Designing a nanobody against a gammaproteobacterial coiled-coil protein

The target is a coiled-coil protein from Gammaproteobacteria.

Target sequence: MDRDAEVLEIYHRNISKEEKIHLLEEMALDLRNEMEAQDQNMHPEIHNKLAEGLRLATNFIRELQSLNKS

Starting nanobody, numbered sequentially along the chain: EVQLVESGGGLVQPGGSLRLSCAASGFTFSNSEMSWVRQAPGKGLEWIGRIYGFGYTVYNPSLKSLVTISRDNSKNTLYLQMNSLRAEDTATYYCAKDDPFYAPSYNDIGGVDYWGQGTTVTVSS

Backbone model:
Amino acid sequence: MDRDAEVLEIYHRNISKEEKIHLLEEMALDLRNEMEAQDQNMHPEIHNKLAEGLRLATNFIRELQSLNKS
Amino acid sequence: EVQLVESGGGLVQPGGSLRLSCAASGFTFSNSEMSWVRQAPGKGLEWIGRIYGFGYTVYNPSLKSLVTISRDNSKNTLYLQMNSLRAEDTATYYCAKDDPFYAPSYNDIGGVDYWGQGTTVTVSS
């Protein structure tokens, strides 16, 4: 599964901001755990895709958290 | 009111490059999702790609190698860089502000909130 596509699907879902944040936090944890489990033996391309997905999820969480403060 | 004004279109030879600009006003540009869309003469709308406020981009797979979308949030400006242009790239190019909840894609153009008037690119030998 393309993890970036999964992150984008969550972000664009018609659900509450709080539920989006929760789902994206769960996904970020899953991605981080997967990267740590495969660190030395992981193909660099696969690692980069997981890292990109993690960065994307983290950026969207930050964006969603900032909407109420603006 | 939301305003989107495209510029930079014109005549270009095949193999050439062109950068289009879109000046945005009337909304908070830095946290908006923006798209480029084009329409060739006599054809339907074709979504090119989207850029999020923090700079992440998503492209139409068939165009990904030909285009680069960028933004300058300090200037409220969206850009489309096109390279290796061909006659089939002749079209009117539109800047679009996306619906925050219903994004356009290559299969569904319905997620655009506001459209610019377009700028015309002609690729002719």

Every structure and every effect on binding described here comes from computation, not experiment.

The first variant, N31S/F54L/F101W, changes one residue in each of the nanobody's three binding loops, CDR1, CDR2 and CDR3. The starting design cannot be placed reliably on the target, so the old residues have no known partners. Predicted binding is weaker. The variant's placement is also uncertain, leaving no contacts to explain the loss.

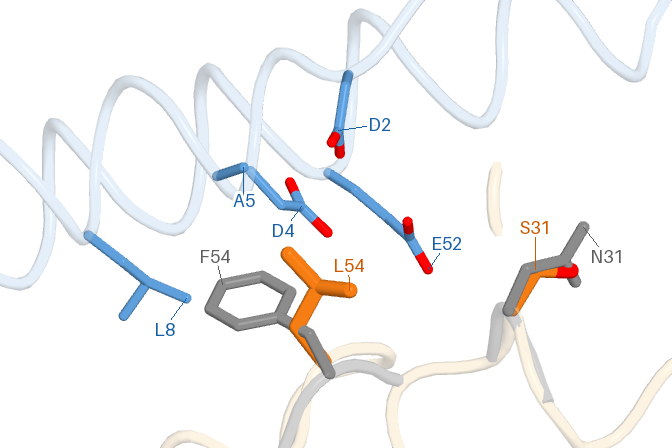
F54L and N31S near target Asp4, Ala5 and Leu8, with the old binder laid onto the new pose; old side chains are gray, new ones orange and target residues blue. Each close-up shows one of several predicted models, with close polar atoms joined by dashes; the text follows the consensus of the predictions, so the two can differ.

Again from the starting design, E33Y/F54N replaces an acid in CDR1 with an aromatic ring, and a ring in CDR2 with a small amide. The pair is expected to reduce affinity. No dependable binding mode emerges to suggest why.

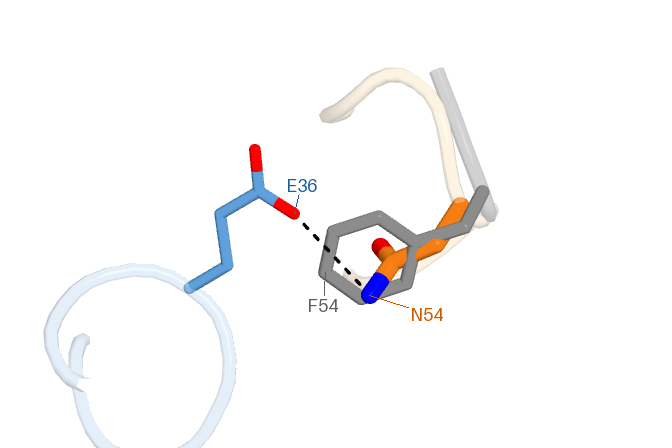
F54N near target Glu36, with the old binder laid onto the new pose.

E33D/Y52N shortens the CDR1 acid and removes a different CDR2 ring, that of Tyr52. The modelled interface deteriorates. With the complex still ill defined, neither mutation can be singled out.

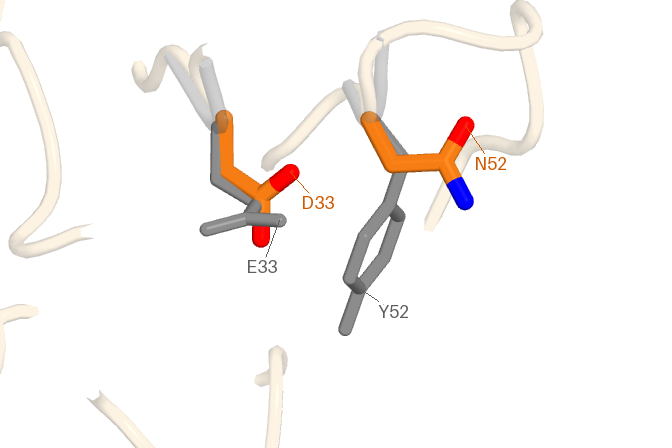
Y52N and E33D, with the old binder laid onto the new pose and no target residue close enough to draw.

Y52T/P100Y puts threonine in place of Tyr52 and exchanges a rigid CDR3 proline for tyrosine. Predicted binding is weaker than for the starting design, which remains the current lead. Once more there is no trustworthy structure to interpret.

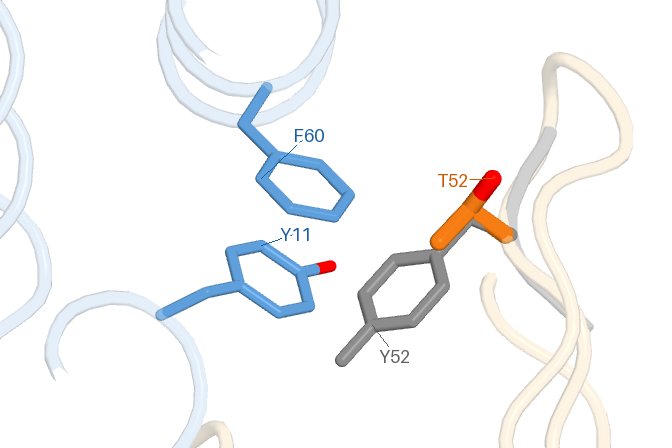
Y52T near target Tyr11 and Phe60, with the old binder laid onto the new pose.

E33D/A103S combines the shorter acid with an added hydroxyl in CDR3, at two positions without assigned contacts. The modelled interface improves, and this variant becomes the current lead. The nanobody now takes up a definite position. Its Ser103 forms hydrogen bonds to target His12, one through the backbone, and its Asp33 forms one to target Tyr11, although it also lies near the like charge of target Glu63. These bonds plausibly help to orient the loops, but their separate contributions are unknown.

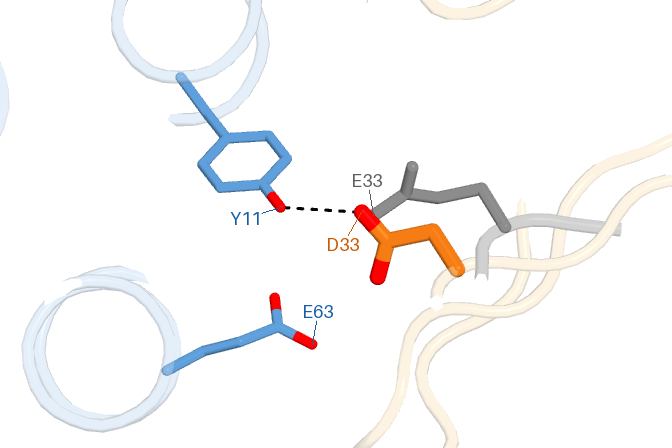
E33D beside target Tyr11 and Glu63.

On this background comes N31R/G53N/F54L. In the current lead, Asn31 grazes target Glu63 and Ser66, the backbone of Gly53 hydrogen-bonds to Glu63, and Phe54 rests against target Leu56, Asn59, Phe60 and Glu63. Predicted binding is much weaker, and the defined binding mode is lost. Leucine may cover this helical patch less well than a ring does, or the larger residues at 31 and 53 may crowd it.

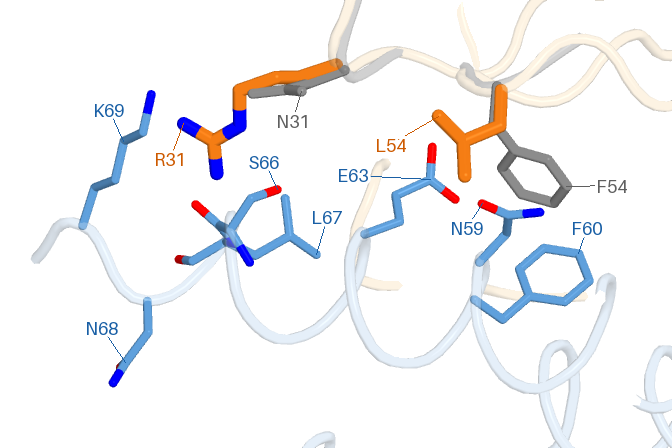
F54L and N31R near target Asn59, Phe60, Glu63, Ser66 and Leu67, with the variant laid onto the earlier design's pose.

D33T/G53S alters two binder residues close to target Glu63: Asp33, which bonds to target Tyr11, and Gly53, which reaches Glu63 through its backbone. The pair is expected to enhance affinity greatly, and both mutations are carried forward. Thr33 only brushes Tyr11 and Glu63, Ser53 hydrogen-bonds to Glu63, and binder Arg50 now lies against target His12. The likely explanation is that the target's carboxylate loses a repelling neighbour and gains a hydroxyl donor, which together outweigh the lost bond to Tyr11.

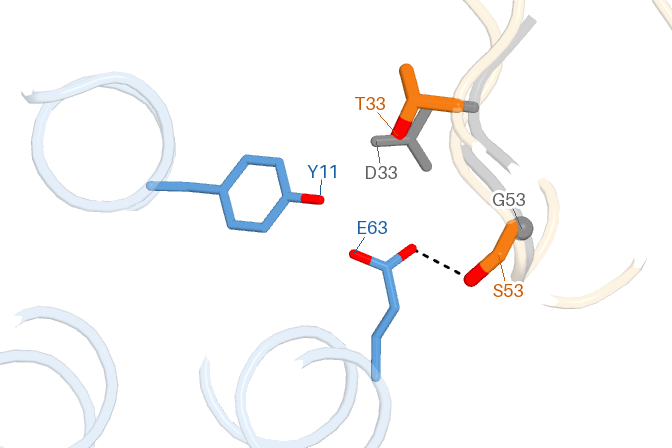
D33T and G53S beside target Tyr11 and Glu63.

T33F/F54W enlarges both Thr33, at the edge of target Tyr11 and Glu63, and Phe54, which covers target Leu56, Asn59 and Phe60. The modelled interface deteriorates sharply. The nanobody can no longer be placed with confidence, suggesting that at least one site lacks room for the extra bulk.

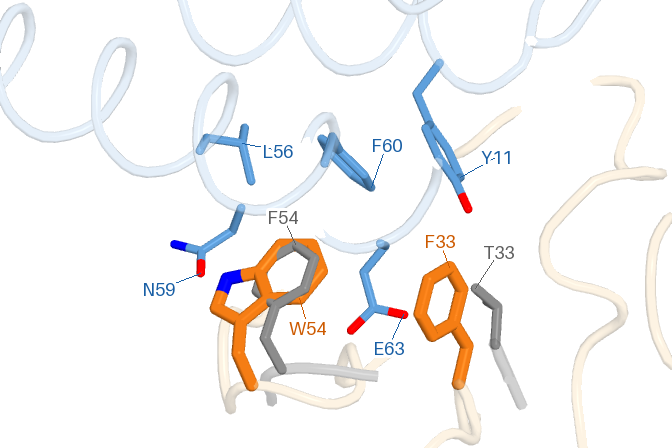
F54W and T33F among target Tyr11, Leu56, Asn59, Phe60 and Glu63.

N31S/F101W/D108S changes three peripheral residues. Asn31 skims target Glu63 and Ser66, Phe101 just reaches target Asn14, and Asp108 in CDR3 has no consistent partner. Predicted binding is weaker. Trp101 does settle against target Lys17 and Leu67, while Ser31 keeps only a faint contact with Glu63 and Ser108 makes no lasting one. The contacts do not readily explain the loss, but they show that adding packing need not improve a variant as a whole.

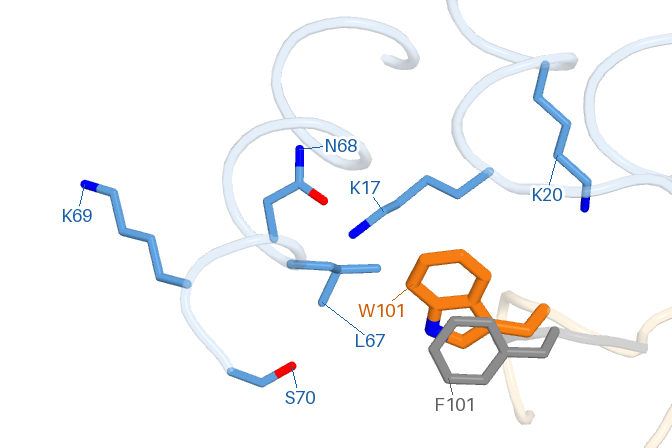
F101W near target Lys17, Lys20 and Leu67 through Ser70.

N31S/T33D/F101W repeats two of those mutations and restores aspartate in place of Thr33, the light contact with target Tyr11 and Glu63. This combination is expected to reduce affinity. Asp33 regains its bond to Tyr11 along with its proximity to Glu63, Trp101 only grazes target Lys17 and Leu67, and binder Tyr106 loses its packing with target Leu8. Renewed charge repulsion is a plausible contributor.

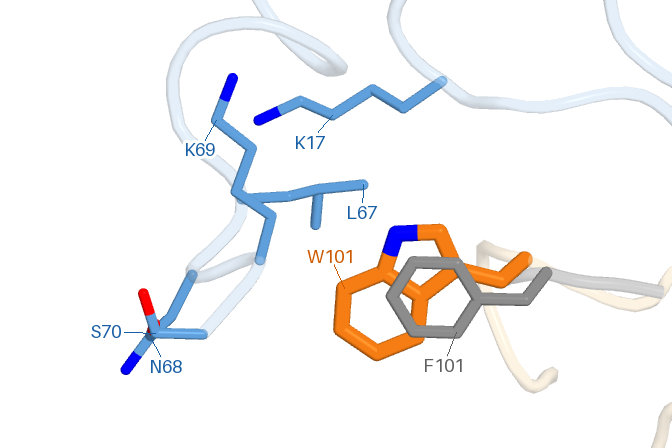
F101W near target Lys17 and Leu67 through Ser70.

F101W/S103G is confined to CDR3, where Phe101 lightly meets target Asn14 and Ser103 hydrogen-bonds to target His12. Predicted binding is much weaker. Trp101 lies against target Lys17 and Lys69, but Gly103 retains only a glancing contact with His12. The new packing apparently cannot make up for the missing hydrogen bonds.

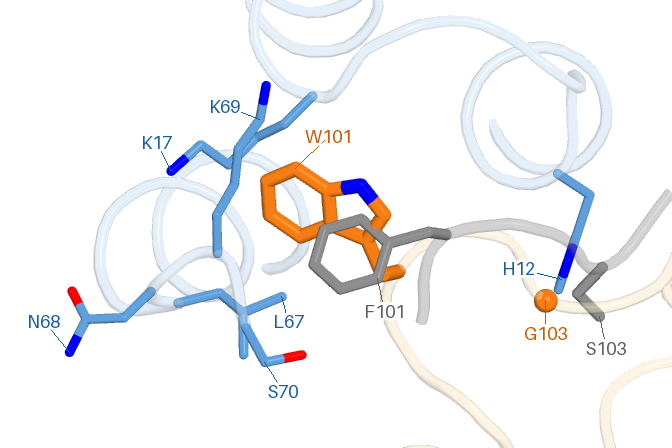
F101W and S103G near target His12, Lys17, Leu67 and Lys69.

In T33I/S105G, isoleucine replaces Thr33 beside target Tyr11 and Glu63, and glycine replaces Ser105, a CDR3 residue at the fringe of target His12. A large deterioration of the modelled interface follows. Ile33 packs against Tyr11, but Gly105 has no stable contact, and His12 loses both its bonds to binder Ser103 and its packing with binder Arg50. Either mutation could be responsible, probably by loosening the hold on this histidine.

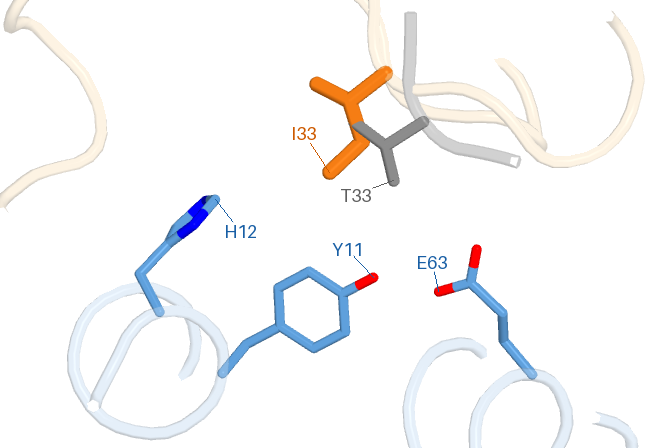
T33I beside target Tyr11, His12 and Glu63.

F101W/S103G/P104G changes Phe101 near target Asn14, Ser103 with its bonds to target His12, and Pro104, which has little contact with that histidine. Predicted binding is stronger, and the triple mutant becomes the current lead. Gly104 forms a backbone-to-backbone hydrogen bond with His12, Gly103 skims target His12, Arg13 and Asn14, and Trp101 nestles among target Lys17, Leu64, Leu67 and Lys69.

Only P104G separates this variant from F101W/S103G, so in this background it turns a large predicted loss into a gain. Proline has no amide hydrogen and restricts the backbone, whereas glycine can donate a hydrogen bond and bends freely. The loop can probably now approach His12 with its main chain while seating the tryptophan more fully.

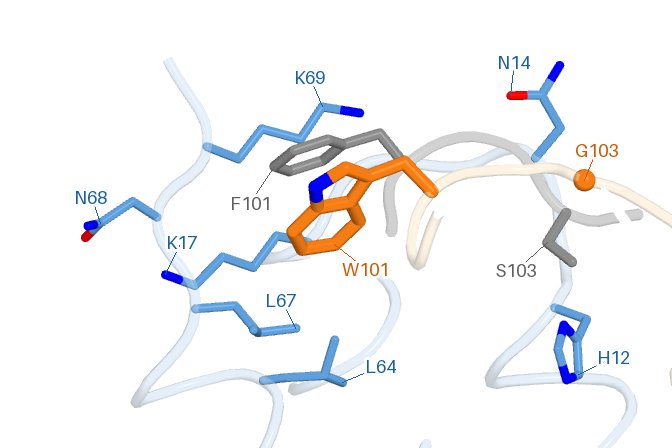
F101W and S103G among target His12, Asn14, Lys17, Leu64, Leu67 and Lys69.

Y102I/Y106F alters two CDR3 tyrosines of the current lead. Tyr102 brushes target His12, while Tyr106 lies across target Ala5, Leu8 and His12. The pair is expected to reduce affinity. Phe106 keeps the same partners, Ile102 has no persistent contact, and binder Pro100 gains packing with target Tyr11. These small shifts give no clear cause, though the ring at 102 or the hydroxyl at 106 may support the loop's shape.

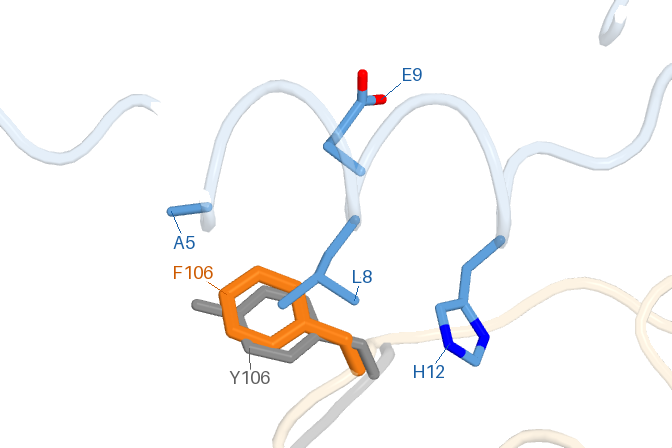
Y106F beside target Ala5, Leu8, Glu9 and His12.

S53E/F54L/W101N replaces the serine bonded to target Glu63, the phenylalanine over target Leu56, Asn59 and Phe60, and the tryptophan among target Lys17, Leu64, Leu67 and Lys69. The modelled interface deteriorates severely, and no reliable placement survives. Glutamate at 53 would be likely to repel Glu63, and the other two mutations remove aromatic surface, so all three may contribute.

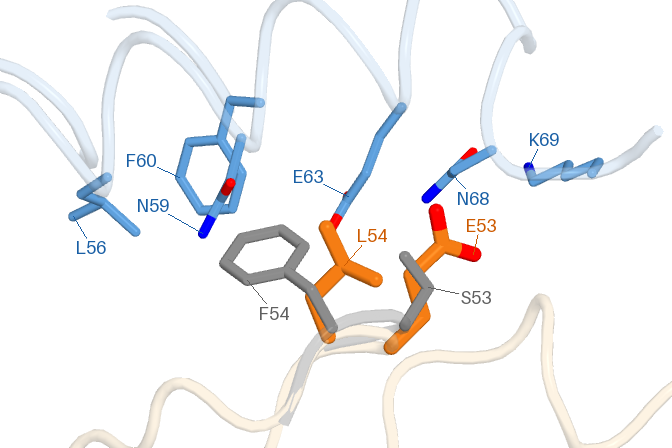
F54L and S53E near target Leu56, Asn59, Phe60 and Glu63.

N31S/Y102L changes Asn31, now in loose contact with target Glu63, Ser66 and Leu67, and Tyr102, at the margin of target His12. Predicted binding is weaker. Ser31 grazes only Glu63, Leu102 has no regular partner, and binder Pro100 again meets target Tyr11. Every variant containing N31S has fallen short, as have both with an aliphatic residue at 102, but neither change has been tested alone.

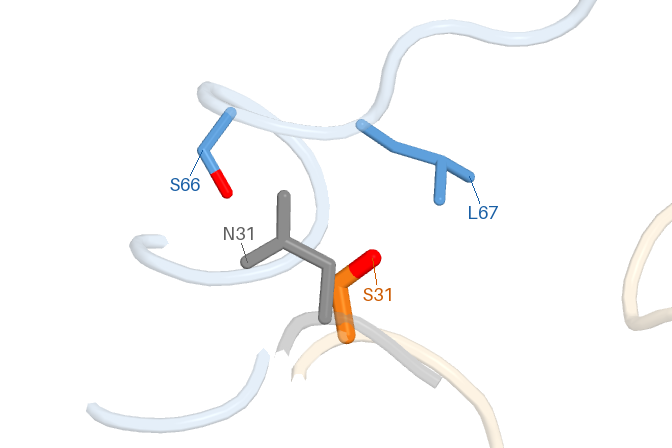
N31S near target Ser66 and Leu67.

F54Y/Y102F adds a hydroxyl to the ring that covers target Leu56, Asn59 and Phe60, and removes one from the ring beside target His12. The exchange is expected to reduce affinity greatly. The nanobody adopts a different pose, in which Tyr54 bonds to the backbone of target Ala5 and contacts Ala5, Leu8, Glu9 and His12, while Phe102 meets target Leu23 and Met27. One possible reason is that the largely nonpolar patch around Phe60 accommodates a hydroxyl poorly.

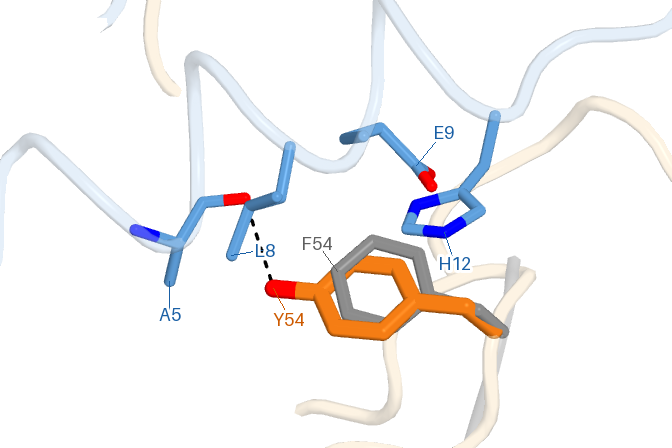
F54Y near target Ala5, Leu8, Glu9 and His12, with the old binder laid onto the new pose.

Y52W/G104A enlarges two residues that hydrogen-bond to target His12. Tyr52 also fits against target Leu8, Tyr11, His12 and Phe60, while Gly104 supplies the main-chain link. Predicted binding is far weaker, and the binding mode becomes uncertain. Tryptophan may be too large for the site and cannot reproduce tyrosine's hydroxyl, and even a methyl group at 104 may disfavour the loop's conformation.

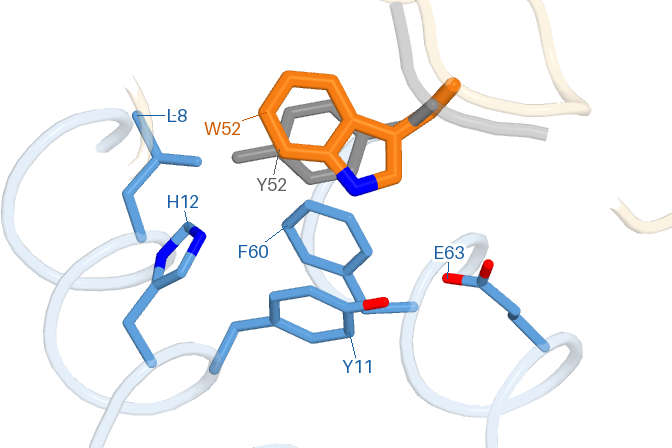
Y52W among target Leu8, Tyr11, His12, Phe60 and Glu63.

G103H/G104R gives side chains to Gly103, which runs alongside target His12 to Asn14, and to Gly104, which bonds to the His12 backbone. The modelled interface deteriorates markedly. His103 leans on Asn14 and Arg104 on His12, but the main-chain hydrogen bond is gone. Close backbone approach seems to be worth more here than side-chain contact.

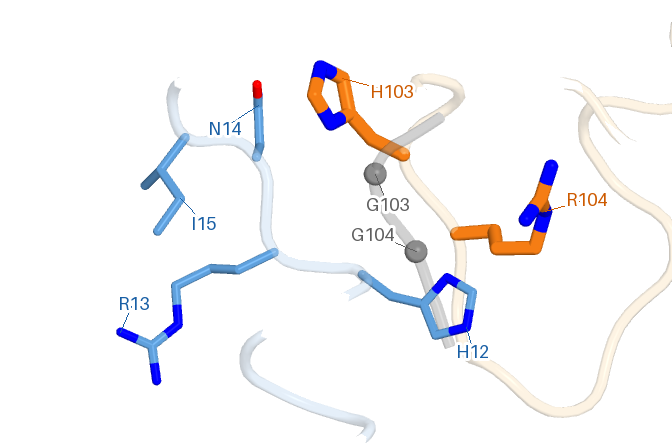
G103H and G104R beside target His12, Arg13, Asn14 and Ile15.

The best design overall is therefore the one obtained with F101W/S103G/P104G. It differs from the starting nanobody by E33T/G53S/F101W/A103G/P104G, its interface is confidently modelled, and its predicted binding is much stronger.

Final sequence: EVQLVESGGGLVQPGGSLRLSCAASGFTFSNSTMSWVRQAPGKGLEWIGRIYSFGYTVYNPSLKSLVTISRDNSKNTLYLQMNSLRAEDTATYYCAKDDPWYGGSYNDIGGVDYWGQGTTVTVSS

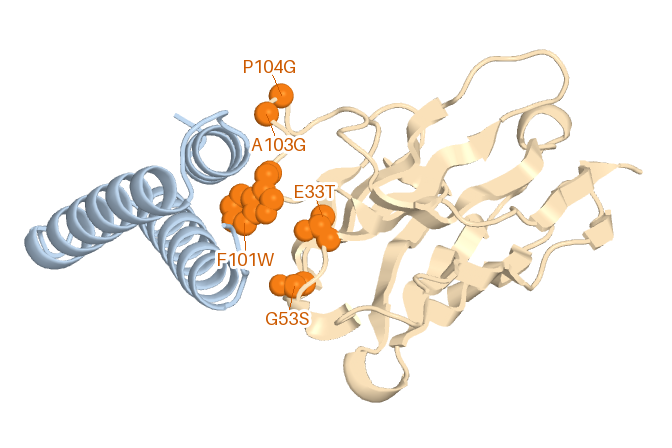
The whole final complex, with the target pale blue, the binder pale orange and the side chains that differ from the start shown as orange spheres.

The predictions favour a binder that lays aromatic rings from CDR2 and CDR3 over the target's helices and forms hydrogen bonds to target His12 and Glu63. In CDR2, Tyr52 spans target Leu8, Tyr11 and Phe60 and bonds to His12. Position 53 suits a small donor, serine, facing Glu63, and position 54 suits phenylalanine over target Leu56, Asn59 and Phe60. Binder Tyr56, which was never varied, bonds to target Asp4 and contacts target Leu8 and Leu56. Nearby in CDR1, a small neutral threonine is favoured at 33.

In CDR3, Pro100 rests on target Leu67, and Tyr106 covers target Ala5, Leu8 and His12. Tryptophan at 101 fits among target Lys17, Leu64, Leu67 and Lys69, but it is part of a predicted gain only alongside glycines at both 103 and 104, where the binder's backbone pairs with that of His12.

The predictions disfavour acidic residues near target Glu63, added bulk at binder positions 33, 52, 103 and 104, replacement of Phe54, and any loss of hydrogen bonds to His12 without a substitute. Because the mutations came in groups, most of these preferences are inferences from combinations, and a substitution that fails in one setting may succeed in another.